# Nanobody swaps around an arginine on *Enterobacter cloacae* hemagglutinin

Start with the arginine. The site on this target, the hemagglutinin from Enterobacter cloacae (possibly one domain of it), has an arginine that several binder side chains reach at once. Around it sit two lysines that also attract acids, an aspartate that doesn't, and a small greasy patch of valines and a proline.

The binder is a nanobody, and both chains are numbered straight through from their first residue. Everything below is computed: the structures are predictions, the binding outcomes are inferred from them, and nobody has measured any of it.

Target sequence: MDKQLQRVKELHALYDKSNKINHLTIDGNRIDLGTEGRRYGTAKVFNSQKLTDKQIHNYAQELAGNKKLEPVGPGVFNAKLGDGSSITLRSVSKSKEETGARWTIDVRGNPDLKNLAMKFNKVEIKFK

Starting binder sequence: QVQLQESGGGLVQPGGSLRLSCSASGSIYNILEMGWYRQALGKQRELVANISYDGSTNYIDSVKGRFTISRDNAKNMVYLQMNSLKPEDTAVYFCNADIIERGGGYYYDEYWGQGTQVTVSS

This is the structural model for those sequences.
């Protein structure tokens, strides 16, 4: 199975409100959903302190598949996919965010996630 | 503070044309994706077209060949040229952008305009 498809299916299962999934496994490391964000919103904050920046970047690159994440600003990387969707990996956040996240991944316009990401076609994965 | 402002909506007869504009203002470092969404009465907001910072575009099938999105990066503007308008194009059209802003540091957020009404009616 394509790594990109597998990563997207894992996100689908995580964001499907009928599931009670509260973790991801990234590079063999289980990371649990934290208490800082809304449990059922489009943004999920994970207790991911055991992950390195490289592991988080690799996860974002797996979501982007064969489109390389390119720098587009200070601490911001973006890949535009062939289906018109995009992956943004960023270390910057708006000042009102109180999550403590080191990195955020925005998955925007993914056709397999769009019905689950009811707030403007985007989900956010935040890594403490 | 970043703001998006739409203009160019209005009432037009079927077969007519309108050009929507959206300006982004504020302390902007870079704008990644800009686009237009629309929401008809009683419906969910849907993508119409988007354009990335490198000029690549995407359209929904129902508007291909009739609508053209373009952007002017120097002016932080996005445009939607709407030709051959149909009654089913009637909706509020919203400008959207993913923006890296510069203030006391760098920030990233998604911004929306307040919308502009397009009505296609005989």
């Amino acid at each position: 199975m394509d790594k990109q498809l597998q990563r997207v299916k894992e996100l689908h299962a995580l964001y499907d409100k009928s599931n009670k999934i509260n973790h991801l496994t990234i590079d063999g490391n289980r990371i649990d959903l934290g208490t800082e964000g809304r449990r059922y919103g489009t943004a999920k904050v994970f207790n991911s302190q055991k992950l390195t920046d490289k592991q988080i970047h690799n996860y974002a690159q797996e979501l982007a598949g064969n489109k390389k994440l390119e720098p587009v600003g200070p601490g911001v990387f973006n890949a535009k996919l062939g289906d018109g969707s995009s992956i943004t990996l960023r270390s910057v956040s708006k000042s009102k965010e109180e999550t403590g996240a080191r990195w955020t991944i925005d998955v925007r316009g993914n056709p397999d996630l769009k019905n689950l990401a009811m707030k403007f076609n985007k989900v956010e994965i935040k890594f403490k | 503070q970043v703001q998006l402002q739409e203009s160019g909506g209005g009432l037009v007869q079927p077969g007519g044309s309108l050009r929507l504009s959206c300006s982004a203002s504020g302390s902007i470092y870079n704008i990644l994706e800009m686009g237009w969404y629309r929401q008809a009465l009683g419906k969910q907001r849907e993508l119409v077209a988007n354009i990335s910072y490198d000029g690549s575009t995407n359209y929904i099938d129902s508007v291909k060949g009739r609508f053209t999105i373009s952007r002017d990066n120097a002016k932080n503007m996005v445009y939607l040229q709407m030709n051959s308008l149909k009654p089913e194009d009637t909706a509020v059209y919203f400008c959207n952008a993913d923006i890296i802003e510069r203030g006391g540091g760098y920030y990233y957020d998604e911004y929306w305009g307040q919308g502009t009404q397009v009505t296609v009616s005989s």

The arginine is the target's R108. In the starting design, the binder's D98 and E110 (both CDR3) form salt bridges with it, while N96 (CDR3) and Y37 (framework) hydrogen-bond to it. E110 also bridges to the target's K122, and D109 to its K94. The binder's L32 and I100 pack on the target's V72, and Y29 and Y106 on its P74.

Each design below is compared with the best design so far, which at first is the starting binder.

## D98Q/Y108T

Seemingly, the D98Q/Y108T variant's predicted affinity for the target is higher than that of the starting binder, so both swaps are carried forward.

Both positions are in CDR3. D98 has a salt bridge with the target's R108; Q98 gives that up, packs on R108 instead and hydrogen-bonds to the target's T88. Y108 packs on T88 and R90, while the smaller T108 keeps only R90. The binder's E33 also picks up a salt bridge with R108. One plausible reading is that a neutral, polar side chain at 98 can use both T88 and R108, but the two swaps come together, so neither gets the credit alone.

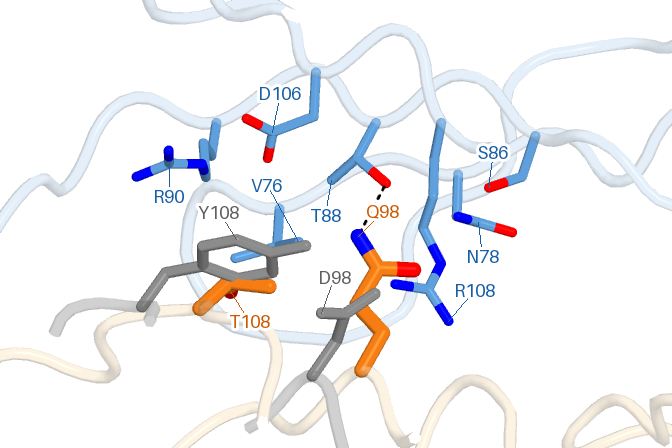
D98Q and Y108T in close-up, with the old side chains in gray, the new ones in orange and the target's residues, including T88, R90 and R108, in blue. Throughout, dashed lines are the polar contacts of just the one model drawn; the description keeps to bonds found in a majority of the models.

## Y53S/E110D

Adding Y53S/E110D to the binder should make binding tighter, by the prediction, and this becomes the best design so far.

In CDR2, Y53 packs on the target's V72, and S53 makes no lasting contact in its place. In CDR3, E110 bridges to R108. D110 bridges to both R108 and K122, packs on K122 and hydrogen-bonds to N121. The likely reason is that the shorter acid sits better between two positive charges, though this pair can't separate that from the loss of the tyrosine.

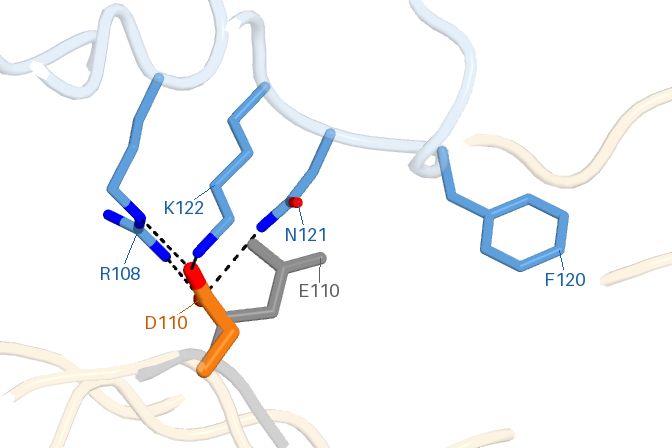
E110D in close-up, with the target's R108, F120, N121 and K122.

## Y106H/D110R

The model suggests that Y106H/D110R leaves affinity for the target far lower than before. The best design so far keeps Y106 and D110.

Y106 packs on the target's P74, and D110 holds R108 and K122. The model can't place either replacement with confidence, so there are no new contacts to read. The charge reversal at 110 is the easier part to explain: arginine would bring a positive charge to a spot lined by the target's own arginine and lysine. What histidine does at 106 stays open, because it is never seen apart from D110R here.

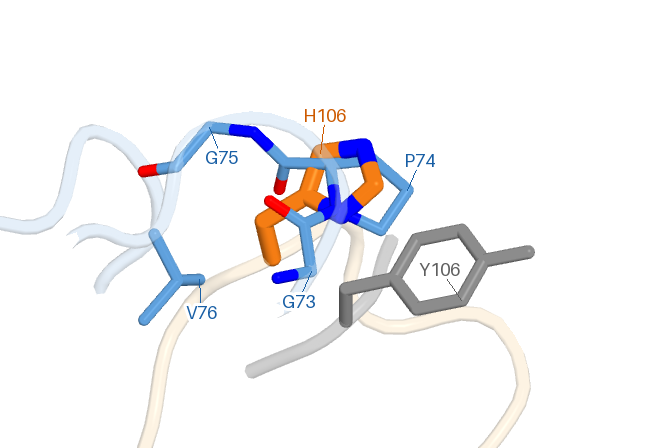
Y106H laid onto the earlier design's pose, with the target's G73, P74, G75 and V76.

## Y106V

Tagged Y106V; the binder now binds the target less readily, according to the prediction. Y106 stays.

This time position 106 changes alone. Tyrosine packs on the target's P74, whereas valine only grazes P74 and V92. The binder's Q98 also loses its hydrogen bond to R108. The probable cause is size: valine is too small to cover the proline as tyrosine does.

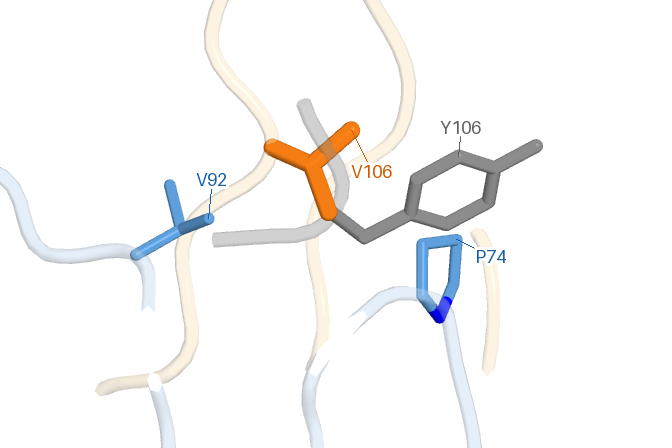
Y106V in close-up, with the target's P74 and V92.

## Q98E/D110E

Under Q98E/D110E, predicted binding to the target is far worse, and neither swap is kept.

In the best design so far, Q98 hydrogen-bonds to the target's T88 and R108. E98 keeps T88 and gains a salt bridge with R108, but its negative charge now lies close to the target's D106. E110 still bridges to R108 but loses everything D110 had at K122 and N121. Both changes could plausibly hurt, one through repulsion and the other through lost reach to K122. The pair alone doesn't say how the damage divides.

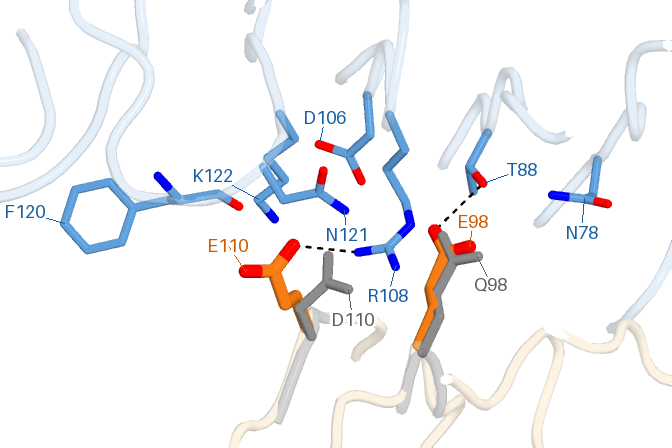
Q98E and D110E in close-up, with target residues including T88, D106, R108 and K122.

## Q98E

In comparison to the best design so far, the binder carrying Q98E shows a predicted loss of affinity for the target. Q98 stays.

E98 again hydrogen-bonds to T88, packs on R108 and sits near the like charge of D106. It has no salt bridge with R108 here, and the hydrogen bond Q98 made to R108 is gone. Repulsion from D106 is a fair guess at the cause. The loss is smaller than when D110E comes along too, which suggests that lengthening the acid at 110 adds a cost of its own.

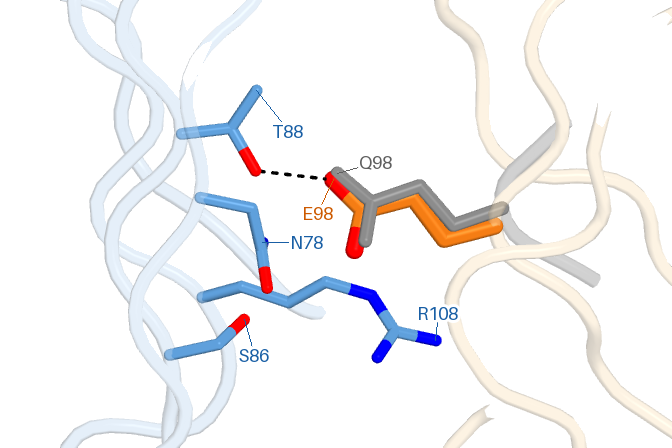
Q98E in close-up, with the target's N78, S86, T88 and R108.

## Q98D

Seemingly, the Q98D variant's predicted affinity for the target is far lower than that of the best design so far, which goes on unchanged.

This puts back the aspartate the starting binder had, but in a different setting, with T108, S53 and D110 now around it. Q98 hydrogen-bonds to T88 and R108; D98 can't be placed with confidence, so its contacts can't explain the drop. An acid near D106 may again be unwelcome, but that is only a guess.

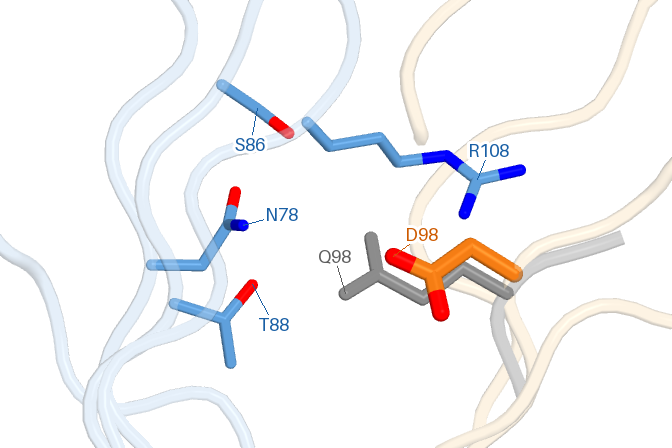
Q98D in close-up, with the target's N78, S86, T88 and R108.

## Y107R/D110K

Adding Y107R/D110K to the binder should make binding far weaker, the model predicts. Neither swap is carried forward.

Y107, in CDR3, packs on the target's V92, S93 and K94. D110 bridges to R108 and K122. The predicted structure is too unsure to show where R107 or K110 goes. Charge offers a simple inference: both swaps bring a positive side chain to a place where the target already has one, K94 in the first case and R108 and K122 in the second. How much each contributes is unknown.

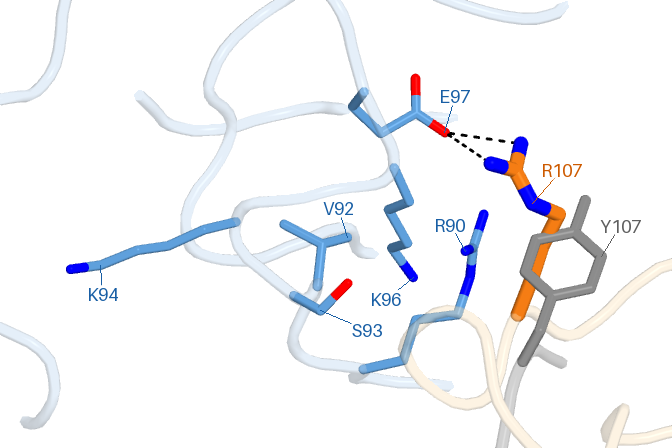
Y107R in close-up, with target residues including V92, S93 and K94.

## N96T

The model suggests that N96T leaves affinity for the target lower than before, so N96 stays.

N96 sits in CDR3 and hydrogen-bonds to the target's R108. T96 makes no steady contact with the target at all. The lost hydrogen bond is the likely reason: threonine is polar too, but its shorter side chain doesn't replace what asparagine's amide was doing.

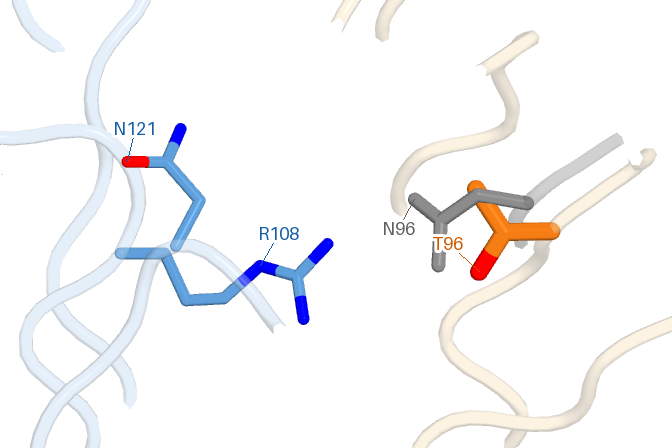
N96T in close-up, with the target's R108 and N121.

## S52L

Tagged S52L; the binder now binds the target more readily, by the prediction, and L52 joins the best design so far.

In CDR2, S52 hardly meets the target's K80. L52 packs on both K80 and G84. Its neighbors join in: the binder's S53 now hydrogen-bonds to K80, and D54 packs on it. Some contacts go, including L32 on N78 and the salt bridge between D109 and K122. The gain probably comes from leucine's larger nonpolar surface, which can lie along the glycine and the carbon chain of the lysine.

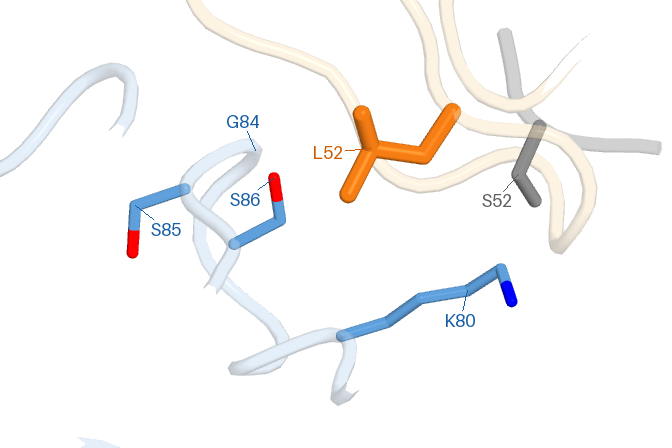
S52L in close-up, with the target's K80, G84, S85 and S86.

## Y106F

Under Y106F, predicted binding to the target is about the same. The best design so far keeps its tyrosine.

Y106 packs on P74, and so does F106. The only difference between the two side chains is tyrosine's hydroxyl, so that group seems to add little here. The ring's cover over the proline is what remains in both.

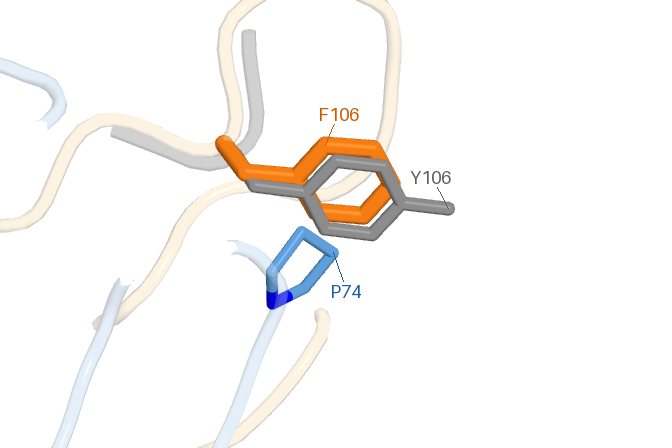
Y106F in close-up, with the target's P74.

## G105V

In comparison to the best design so far, the binder carrying G105V shows essentially no change in predicted affinity for the target. G105 stays.

G105, in CDR3, only brushes the target's V92, while V105 packs on it properly. Greasy against greasy sounds like an improvement, yet none is predicted. The contacts don't explain why the extra packing fails to pay.

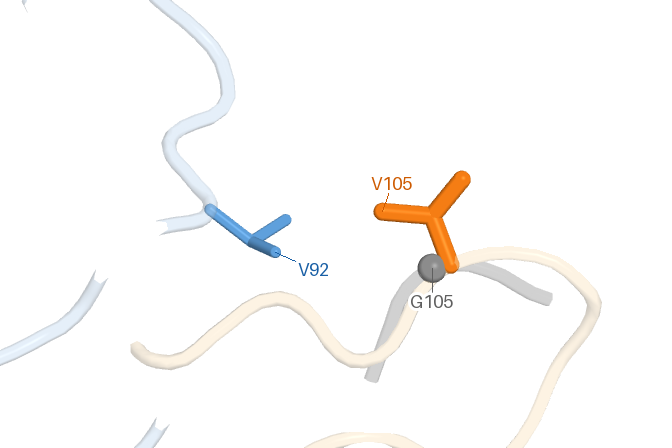
G105V in close-up, with the target's V92.

## L52I/Q98L

Seemingly, the L52I/Q98L variant's predicted affinity for the target is far lower than that of the best design so far. Both swaps are dropped.

I52 still packs on K80 but loses G84. L98 still packs on R108 but has lost the hydrogen bonds Q98 made to T88 and R108. The binder's N30 and S53 lose hydrogen bonds as well. A nonpolar side chain at 98 can't hydrogen-bond, which probably matters, but the change at 52 may share the blame.

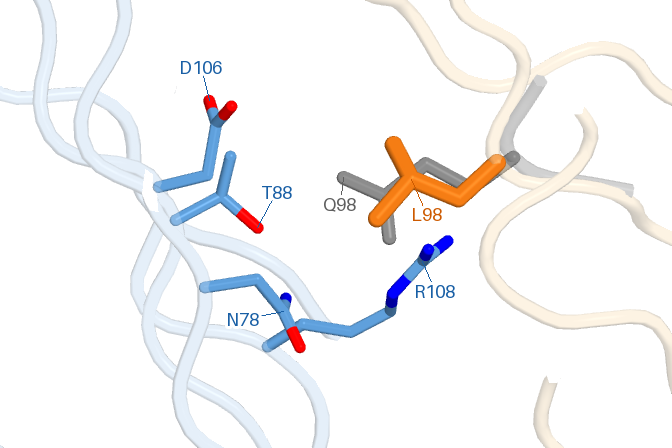
Q98L in close-up, with the target's N78, T88, D106 and R108.

## L52K/S53A

Adding L52K/S53A to the binder should make binding far weaker, again as a prediction. L52 and S53 stay.

K52 packs on K80 and hydrogen-bonds to the backbone of G84. A53 loses the hydrogen bond S53 made to K80, and the binder's N50 loses its own to G84. Placing a lysine against the target's lysine is the likeliest problem, with the missing serine hydroxyl a possible second one. The pair doesn't separate them.

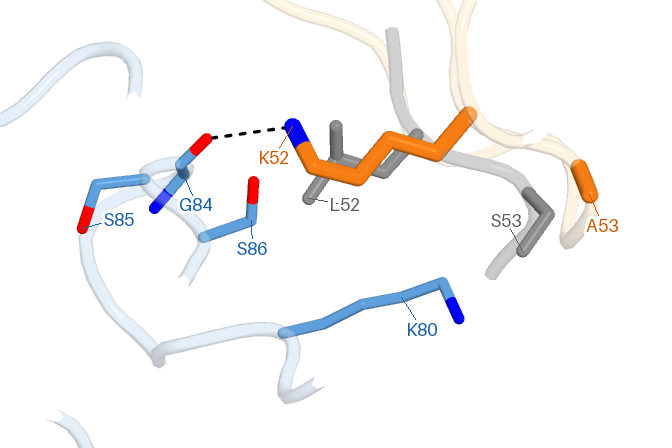
L52K and S53A in close-up, with the target's K80, G84, S85 and S86.

## Y29R/S53D

The model suggests that Y29R/S53D leaves affinity for the target far lower than before, and the best design so far is unchanged.

Y29, in CDR1, packs on the target's G73 and P74, and S53 hydrogen-bonds to K80. Neither R29 nor D53 can be placed with confidence. Losing the tyrosine's flat ring from the proline may be part of it. An acid near K80 might have been expected to help, so the contacts leave the role of D53 unexplained.

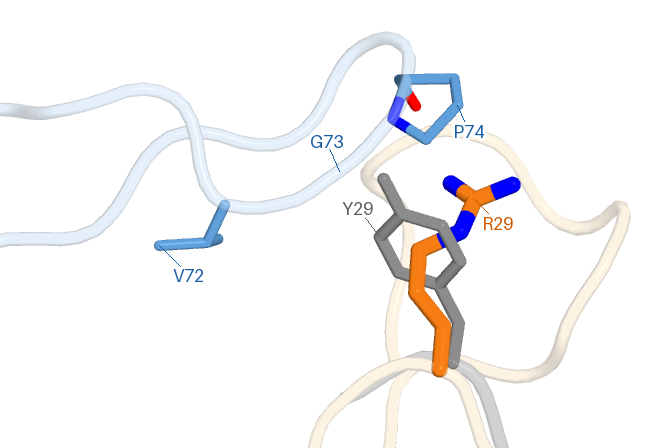
Y29R laid onto the earlier design's pose, with the target's V72, G73 and P74.

## Y106R/T108L

Tagged Y106R/T108L; the binder now binds the target about as before, the prediction says. Neither swap is adopted.

R106 still packs on P74. T108 packs on R90 and hydrogen-bonds to it through its backbone; L108 loses that bond but packs on both T88 and R90. Q98 loses its hydrogen bonds to T88 and R108, while N96 gains one to R108. Gains and losses may roughly cancel, though one swap could also be masking the other.

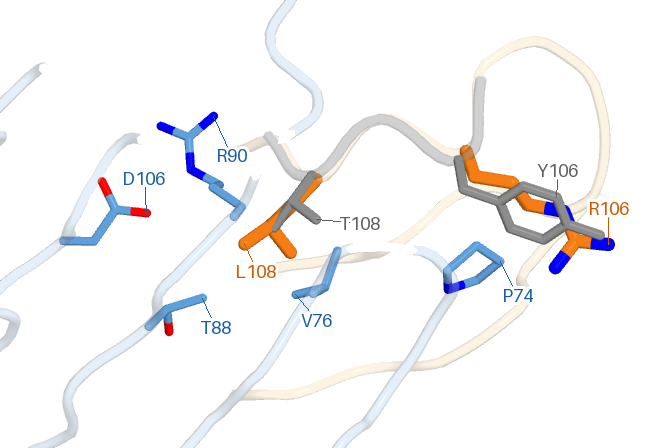
Y106R and T108L in close-up, with target residues including P74, T88 and R90.

## Where it ends up

The overall best is the starting binder plus D98Q, Y108T, Y53S, E110D and S52L. Its predicted affinity is far higher than the start's.

Final binder sequence: QVQLQESGGGLVQPGGSLRLSCSASGSIYNILEMGWYRQALGKQRELVANILSDGSTNYIDSVKGRFTISRDNAKNMVYLQMNSLKPEDTAVYFCNAQIIERGGGYYTDDYWGQGTQVTVSS

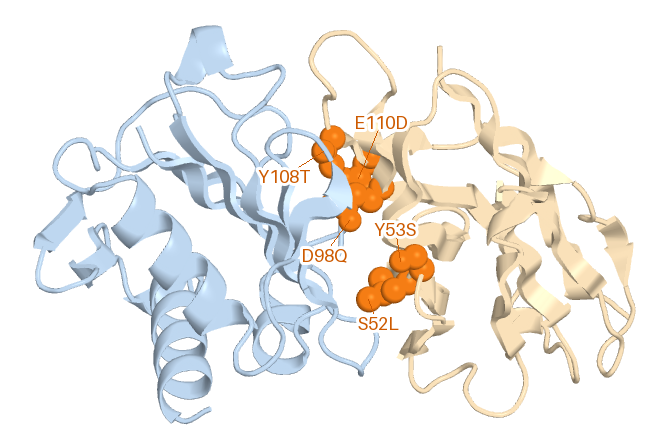
The whole final complex, with the target in pale blue, the binder in pale orange and the side chains that differ from the start as orange spheres.

## What this target wants from a binder

The predictions favor a compact acid facing the target's R108 and K122. Aspartate at 110 reaches both; glutamate looks poorer, and lysine or arginine there comes with large predicted losses, though always alongside another swap.

At 98, they favor glutamine, which is neutral and can hydrogen-bond to T88 and R108. Glutamate and aspartate each do worse alone in the later design, and an acid risks crowding D106. Leucine also looks poor, but only in company with L52I. Nearby, N96 is worth keeping: losing its hydrogen bond to R108 goes with weaker predicted binding, even if that bond isn't among the contacts of the final complex.

Over P74, position 106 needs enough side chain to cover the proline. Tyrosine and phenylalanine serve about equally, arginine seems tolerated alongside T108L, and valine is too small. Y29 packs on the same proline and Y107 on V92, S93 and K94; replacing either with arginine belongs to a pair predicted to do far worse.

Along K80 and G84, leucine at 52 is favored over serine. Avoid lysine there, and treat isoleucine with caution, since both were seen only in pairs. Serine at 53 fits well beside that leucine. Finally, don't count on extra contact for its own sake: G105V packs better on V92 and gains nothing in the prediction.